Designing a nanobody against Tritrichomonas foetus profilin

The target is profilin, an actin-binding protein, from Tritrichomonas foetus: MSWVAYLAPIEQVSAGSAIISQQGAHCGHKGDWKANQAEEVNYANIFKNPSSYAGQSLTFGGKKFMVNRALDDMVMAQAGKEGVILQKSKTVIVCAHYVEGQVAGNVSARVDLVVRQLVDNGC

The starting binder is this nanobody: QVQLVESGGGSVQAGGSLRLSCVASGDTYLIAQIGWFRQAPGKEREGVAALHVLLGNPYYADSVKGRFTVSLDNAKNTVYLQMNSLKPEDTALYYCAAPRKKPKIFSRPEDYDYWGQGTQVTVSA

A model of the two together, with the target as the first chain:
């Protein structure tokens, strides 16, 4: 039983996924997760003031993604047909990377499912 | 669905030690807490210890505090109950259990949804 087990529903619809702490520490990942430590720290920092990132960018694997949605608990960013979705629970951030052929809405729904489960379990 | 299987029970003299194992399988992403319970004949099932397997928080009943320790081996999907300084009153059928939602009180059997079949611990004087 680990953080990585929680990523199973996201793995089915995404290219890569991860859980990081609210301080940006890596908790676990599945698939082709290319974010480095600095990028993951930045993902955690976004949620200190997510509205300031509307129209800004984030990087994943050194590639720039433009933020097209920034809500209190969720950020979506896109580069062409590729995207990154971040959604926080109380204690962690669930992250997903999707590529061409994968559907952003399906990935977002699975990320939300996992976040709800973590919240129900005190996370 | 989640399956839990206990093992490691047996007979030991007072003052001895045993280590129980709780192996989880199936949809383990549903599990964030494992609780240990015990039931002696004619008594109510009582909470002994629990571990939040994501956050690492242990919980102990007063009767076992300082003698029992919970730990996790993520690679084996296994939670251990290390029982030291065993007493005859520790004799019971020991169960591991997991709730669907983290309970406010770790020791209430009614808040746990998935149960193992139990492993017998017998402590002789």
């Amino acid at each position: 039983m680990s953080w990585v087990a929680y990523l199973a529903p996201i793995e089915q619809v995404s290219a890569g996924s991860a859980i990081i702490s609210q301080q940006g520490a890596h908790c676990g990942h599945k698939g082709d997760w290319k974010a480095n430590q600095a990028e993951e720290v930045n993902y955690a920092n976004i949620f200190k003031n997510p509205s300031s990132y509307a129209g800004q960018s984030l990087t994943f694997g050194g590639k720039k993604f433009m933020v097209n949605r920034a809500l209190d608990d969720m950020v979506m960013a896109q580069a062409g047909k590729e995207g990154v979705i971040l959604q926080k629970s109380k204690t962690v951030i669930v992250c997903a990377h999707y590529v061409e052929g994968q559907v952003a809405g399906n990935v977002s729904a699975r990320v939300d499912l996992v976040v709800r489960q973590l919240v129900d379990n005190g996370c | 669905q989640v399956q839990l299987v206990e093992s490691g029970g047996g007979s030991v003299q007072a003052g001895g030690s045993l280590r129980l194992s709780c192996v989880a399988s199936g949809d383990t992403y549903l599990i964030a807490q494992i609780g240990w319970f015990r039931q002696a004949p004619g008594k109510e099932r009582e909470g002994v210890a629990a571990l939040h397997v994501l956050l690492g928080n242990p919980y102990y009943a007063d009767s076992v505090k300082g003698r029992f320790t919970v730990s996790l081996d993520n690679a084996k999907n296994t939670v251990y109950l290390q029982m030291n300084s065993l007493k005859p009153e520790d004799t019971a059928l020991y169960y591991c259990a997991a709730p669907r939602k983290k309970p406010k009180i770790f020791s209430r059997p009614e808040d746990y949804d998935y149960w193992g079949q139990g492993t017998q611990v017998t402590v002789s004087a």

The site combines the target's N-terminal region (Met1 and Ser2, then the helical Trp3, Ala5, Tyr6 and Pro9) with its C-terminal helix and tail, from Leu113 to Cys123. The nanobody meets it with its three loops, CDR1, CDR2 and CDR3, and a little framework. Residues are numbered sequentially along each chain, not by an antibody scheme.

All structures and binding outcomes here come from computer models, not measurements. Each candidate is made from, and compared with, the best design so far, called the parent.

What does tryptophan in place of Tyr29 do in the binder's CDR1?

Prediction: affinity increases greatly. The tyrosine lies against the target's Ala5, Tyr6 and Pro9. Tryptophan gives up Ala5 but keeps the others, along with a backbone hydrogen bond to Tyr6, and reaches Leu113 and Gln117. The binder's Arg100 also gains backbone hydrogen bonds to Gln117 and Asn121. The larger ring system probably helps by spanning both target helices. This candidate becomes the parent.

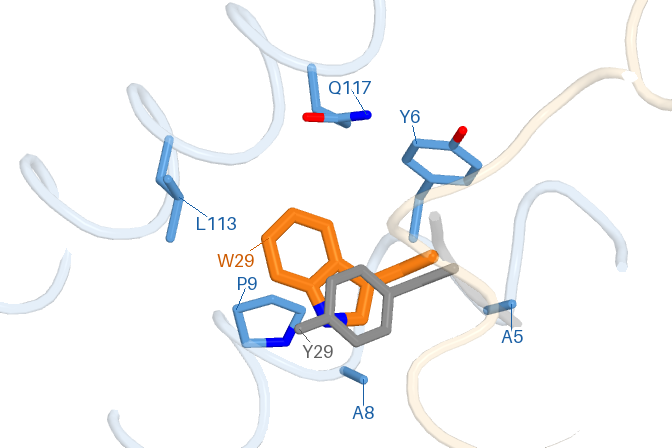
Tryptophan in place of Tyr29, with the old side chain gray, the new one orange, and target residues including Tyr6, Pro9, Leu113 and Gln117 blue. The close-ups each come from a single predicted structure, whose polar contacts are dashed; the description keeps to bonds found in a majority of the models.

How does the binder fare with glutamate in place of Ile31 and glycine in place of Ala32 in CDR1, plus lysine in place of Leu55 in CDR2?

Prediction: the combination is severely damaging. In the parent, these side chains touch the target's Met1, Asn121 and Cys123, respectively. The candidate has no reliable modelled pose. Putting charges at nonpolar contacts may be costly, but no single change can be blamed.

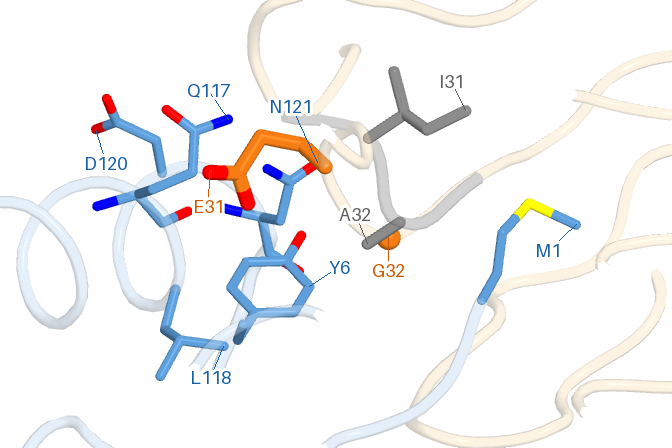
Glutamate in place of Ile31 and glycine in place of Ala32, overlaid on the parent's pose near target Met1, Tyr6 and Asn121.

What about lysine in place of Arg100, in CDR3?

Prediction: the change is tolerated, with no clear gain. Arginine bonds to the target's Gln117 and Asn121 through its backbone, whereas lysine only grazes them. The positive charge remains, and the contacts do not explain why losing those bonds costs so little. The parent stays.

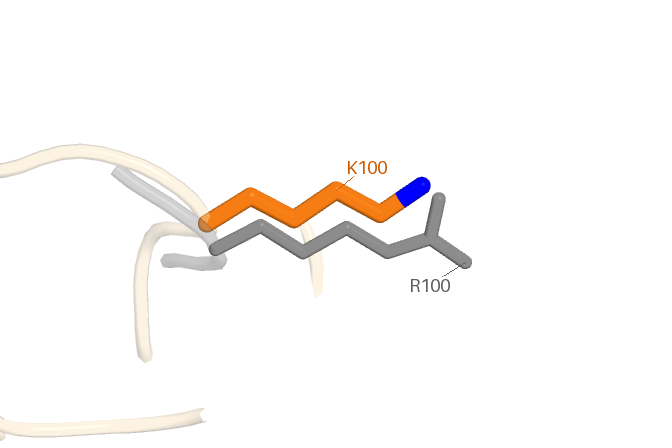
Lysine in place of Arg100, with no target residue near enough to draw.

Suppose the binder takes tyrosine in place of Leu30, alanine in place of Ile31 and glutamine in place of Leu55. What follows?

Prediction: binding weakens sharply. Tyr30 keeps the backbone hydrogen bond to the target's Gln117, rests against that residue and adds bonds to Tyr6 and Asn121, while Gln55 still touches Cys123. However, Ala31 nearly loses the isoleucine's contacts with Met1 and Tyr6, and the binder's Arg100 loses its bond to Asn121. New hydrogen bonds evidently do not guarantee a better design.

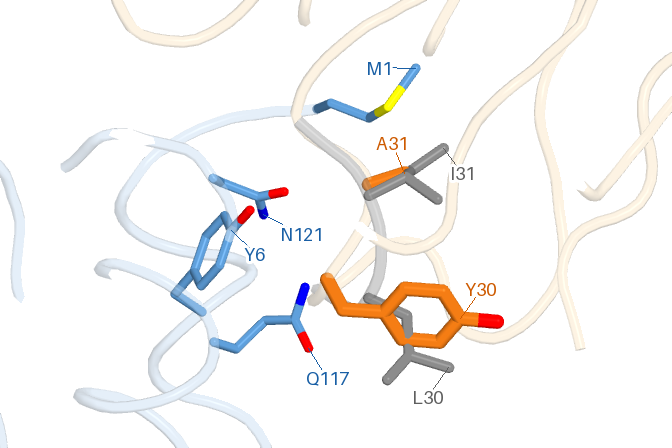
Tyrosine in place of Leu30 and alanine in place of Ile31, beside target Met1, Tyr6, Gln117 and Asn121.

What is the effect of alanine in place of Lys102, in CDR3?

Prediction: affinity decreases steeply. Lysine lies against the target's Asn121 and makes a backbone-to-backbone hydrogen bond with Asp120. Alanine replaces these with a backbone bond to Asn121, and the binder's Arg100 loses its bonds to Gln117 and Asn121. The long side chain may help seat this stretch of the loop.

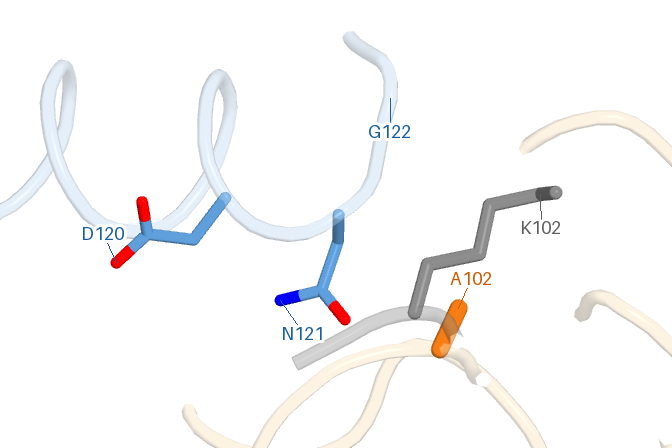
Alanine in place of Lys102, near target Asp120, Asn121 and Gly122.

Further along CDR3, what comes of aspartate in place of Arg108?

Prediction: binding is essentially unchanged. Neither residue makes a lasting contact with the target, which probably explains why even a charge reversal passes unnoticed. The change is not kept.

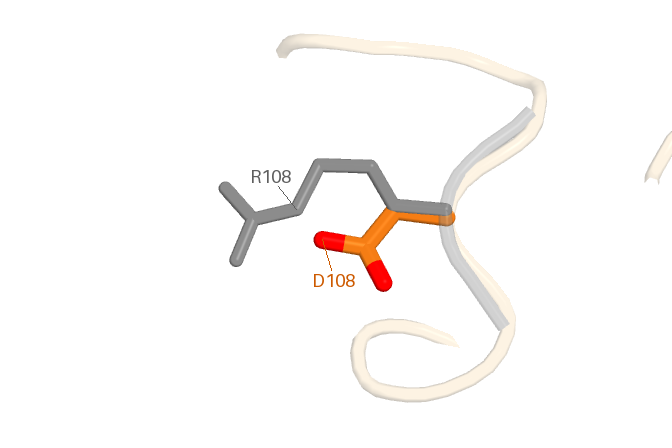
Aspartate in place of Arg108, with no target residue within drawing range.

How does the binder respond to valine in place of each of Thr28, Leu30 and Leu55?

Prediction: this candidate comes out far behind. In the parent, Thr28 touches the target's Met1, the Leu30 backbone bonds to Gln117, and Leu55 touches Cys123. With the valines, no dependable pose emerges. Valine branches close to the backbone and reaches less far than leucine, so loop shape or fit may suffer.

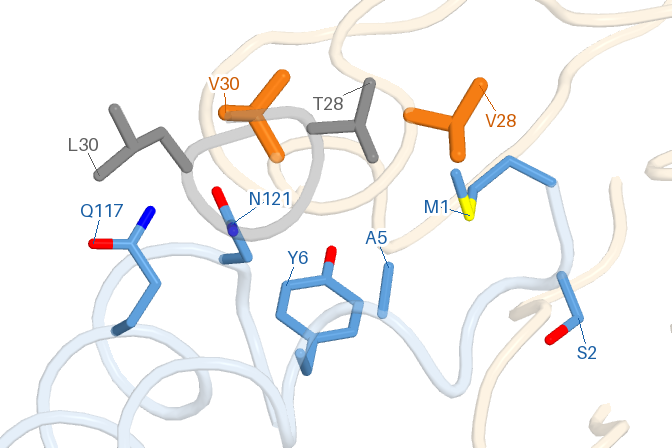
Valine in place of Thr28 and of Leu30, near target Met1, Tyr6 and Gln117.

What happens with arginine in place of Lys104, in CDR3?

Prediction: the swap is neutral. It preserves the charge at a position where neither side chain steadily touches the target. The parent still carries Trp29 as its only change.

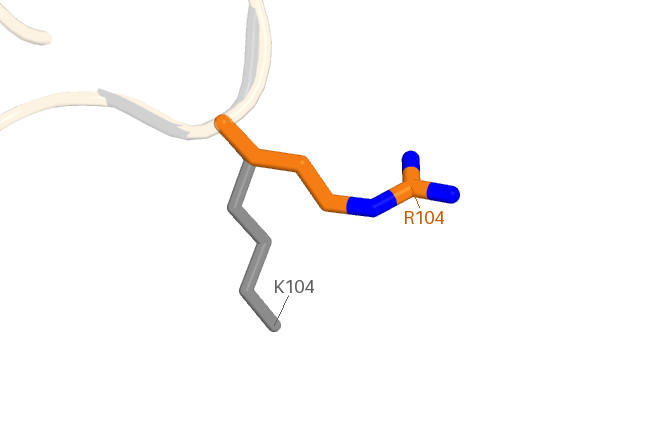
Arginine in place of Lys104, with no target residue close enough to show.

What does CDR1 make of proline in place of Ile31?

Prediction: the change is highly damaging, and the pose becomes uncertain. Isoleucine contacts the target's Met1 and bonds to Tyr6 through its backbone. Proline has no backbone NH and restricts the chain's angles, so it may distort the loop next to the binder's Trp29.

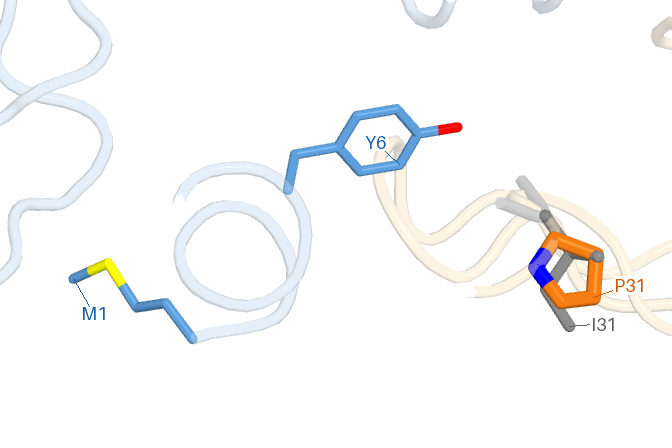
Proline in place of Ile31, beside target Met1 and Tyr6.

In CDR2, what results from tryptophan in place of Val53?

Prediction: affinity stays about level. Tryptophan keeps valine's contact with the target's Met1 and adds a hydrogen bond to that residue's backbone, while the binder's Leu30 gains a backbone bond to Asn121. Meanwhile, the binder's Ile31 and Ile34 lose Met1, and its Leu54 loses Ser2. Gains and losses appear to cancel, and Val53 stays.

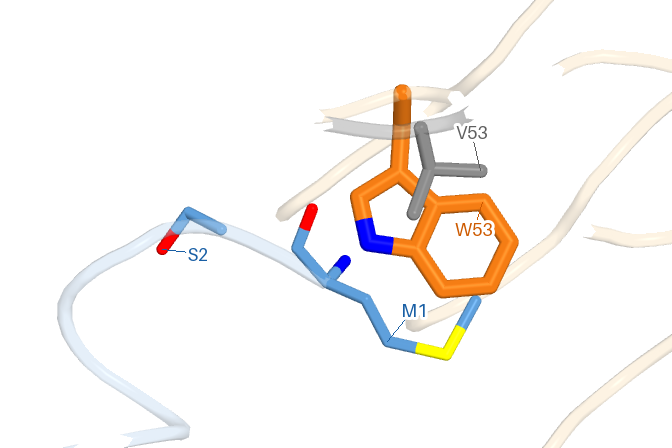
Tryptophan in place of Val53, next to target Met1 and Ser2.

And phenylalanine in place of Trp29?

Prediction: binding weakens greatly. Phenylalanine touches the target's Ala5 and Pro9 but loses Tyr6, Leu113 and Gln117. The binder's Leu30 loses its bond to Gln117, and Arg100 its bond to Asn121, although Leu55 picks up Trp3. Like the original tyrosine, this smaller ring seems unable to bridge the helices.

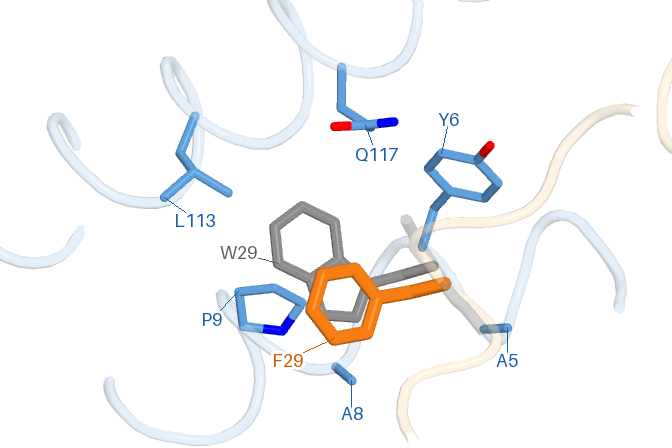
Phenylalanine in place of Trp29, among target Ala5, Tyr6, Pro9, Leu113 and Gln117.

What if the binder has glycine in place of Leu30, lysine in place of Arg100 and arginine in place of Lys101?

Prediction: the combination is advantageous. The Gly30 backbone bonds to the target's Tyr6 and Asn121 as well as Gln117. Arg101 keeps the lysine's contact with Asp120 and adds a salt bridge to it, while Lys100 retains the backbone bond to Gln117 but not to Asn121. The binder's Trp29 now touches Val114 and donates a hydrogen bond to the Tyr6 backbone, and Leu55 reaches Trp3. In exchange, Ile31 largely leaves Met1 and Tyr6, and Leu54 leaves Cys123.

Lys100 alone was neutral, so glycine's flexibility or the salt bridge may be responsible, though neither is tested separately. All three changes join Trp29 in the new parent.

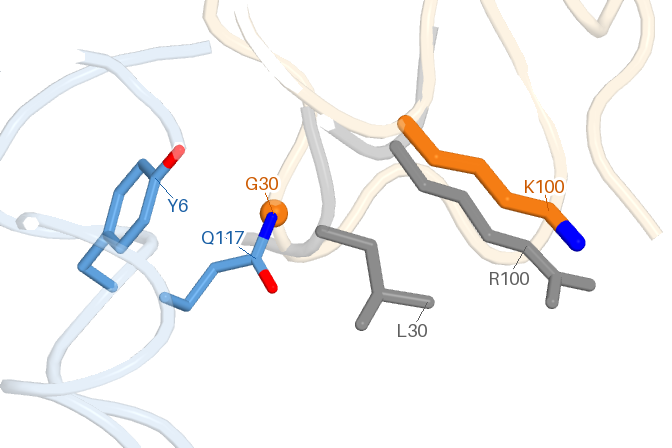
Glycine in place of Leu30 and lysine in place of Arg100, near target Tyr6 and Gln117.

Where does the binder stand with threonine in place of Ile31, isoleucine in place of Leu54 and tyrosine in place of Arg101?

Prediction: it falls far behind the parent, without a trustworthy pose. Ile31 now only brushes the target, but Leu54 fits against the target's Ser2, Trp3 and Tyr6, and Arg101 pairs with Asp120. Tyrosine cannot form that salt bridge, and isoleucine has a different shape from leucine. Either could contribute.

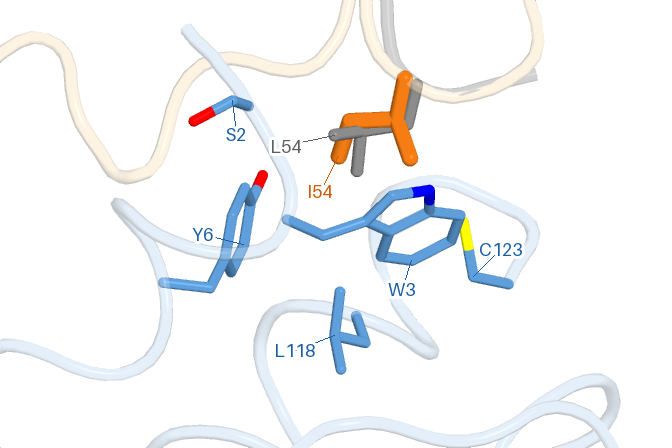
Isoleucine in place of Leu54, overlaid on the parent's pose near target Ser2, Trp3 and Tyr6.

What follows from glutamine in place of Trp29, tryptophan in place of Ile31 and arginine in place of Lys100?

Prediction: affinity decreases drastically, and the model finds no convincing placement. Glutamine lacks the broad ring that covers the target's Tyr6, Pro9, Val114 and Gln117. That is a likely cause, given the phenylalanine result, although added bulk at binder position 31 could also interfere.

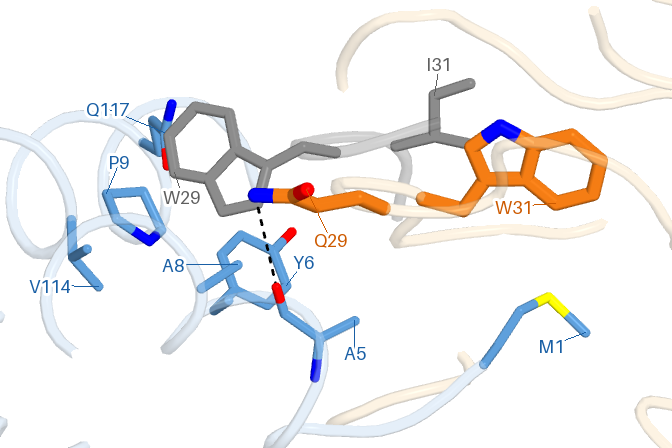
Glutamine in place of Trp29 and tryptophan in place of Ile31, near target Met1, Tyr6, Pro9, Val114 and Gln117.

How about aspartate in place of Trp29, leucine in place of Gly30 and arginine in place of Lys100?

Prediction: the set is very damaging, leaving the pose unresolved. Leu30 and Arg100 both belonged to the previous parent, so suspicion falls mainly on the aspartate, a short, charged side chain facing a largely nonpolar patch of the target. Reversing the glycine change may add to the cost.

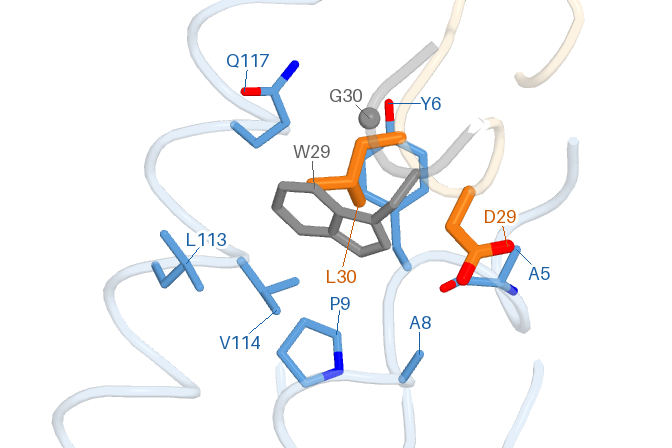
Aspartate in place of Trp29 and leucine in place of Gly30, overlaid on the parent's pose near target Tyr6, Pro9, Val114 and Gln117.

What does asparagine in place of Leu54 do in CDR2?

Prediction: binding weakens markedly, and no firm pose is found. Leucine nestles against the target's Ser2 and the rings of Trp3 and Tyr6. Asparagine is similar in size but polar, which suggests that this spot needs a nonpolar surface.

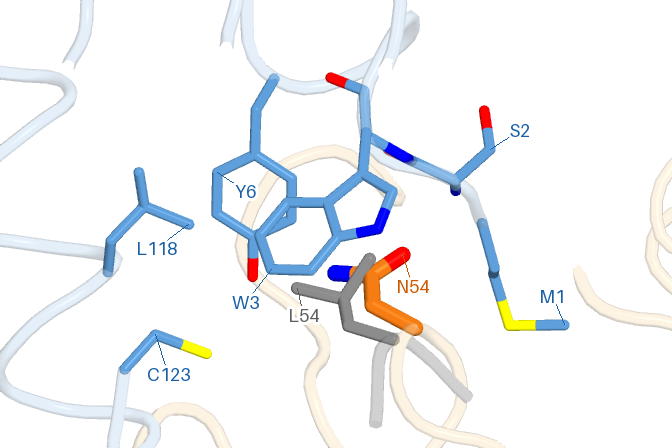
Asparagine in place of Leu54, overlaid on the parent's pose near target Ser2, Trp3 and Tyr6.

What is the outcome with histidine in place of Gly30 and arginine in place of both Ile31 and Leu55?

Prediction: the candidate comes out far behind, with its position on the target uncertain. In the parent, the Gly30 backbone bonds to the target's Tyr6, Gln117 and Asn121, and Leu55 lies against Trp3 and Cys123. Added bulk and charge may disrupt both areas, but the changes cannot be disentangled.

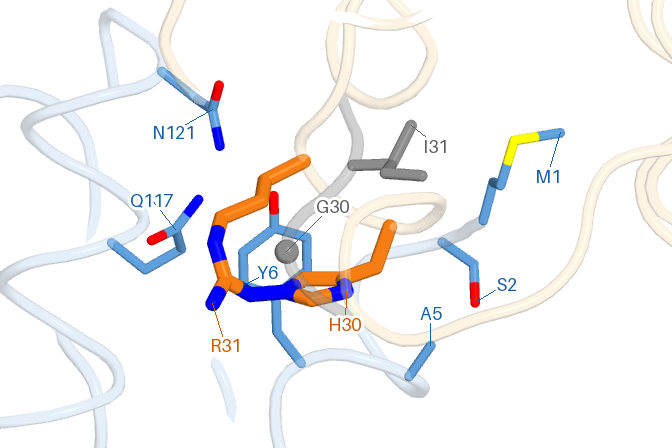
Histidine in place of Gly30 and arginine in place of Ile31, overlaid on the parent's pose near target Met1, Tyr6, Gln117 and Asn121.

The best design overall carries Trp29, Gly30, Lys100 and Arg101. It is predicted to bind far better than the starting nanobody, with moderate confidence in the modelled interface.

Its sequence is: QVQLVESGGGSVQAGGSLRLSCVASGDTWGIAQIGWFRQAPGKEREGVAALHVLLGNPYYADSVKGRFTVSLDNAKNTVYLQMNSLKPEDTALYYCAAPKRKPKIFSRPEDYDYWGQGTQVTVSA

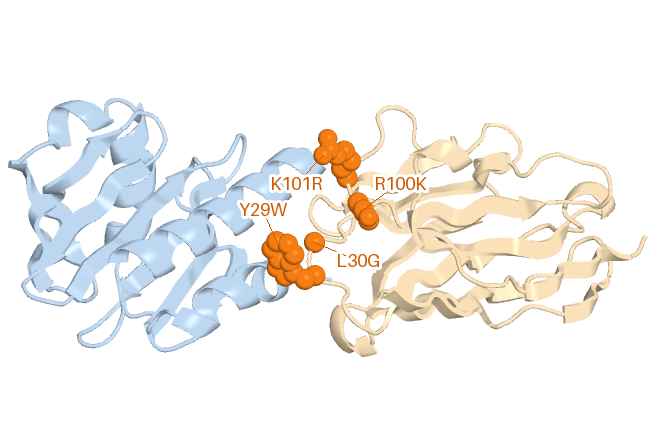
The final complex, with the target pale blue, the binder pale orange and the side chains that differ from the start as orange spheres.

For this target, the predictions favor tryptophan at binder position 29, bridging the target's Tyr6 and Pro9 to its C-terminal helix, and nonpolar leucine at 54, against Trp3 and Tyr6. They also favor keeping Lys102 beside the target's Asp120 and Asn121. Glycine at 30, bonding through its backbone, and arginine at 101, pairing with Asp120, are supported only as part of a combination. Binder positions 53, 100, 104 and 108 tolerate the swaps tried, without benefit.

The predictions argue against smaller residues at 29, proline at 31, a polar residue at 54 and alanine at 102. Ile31 and Leu55 are best left in place, since every candidate altering either fares much worse, although Leu55 is never changed alone.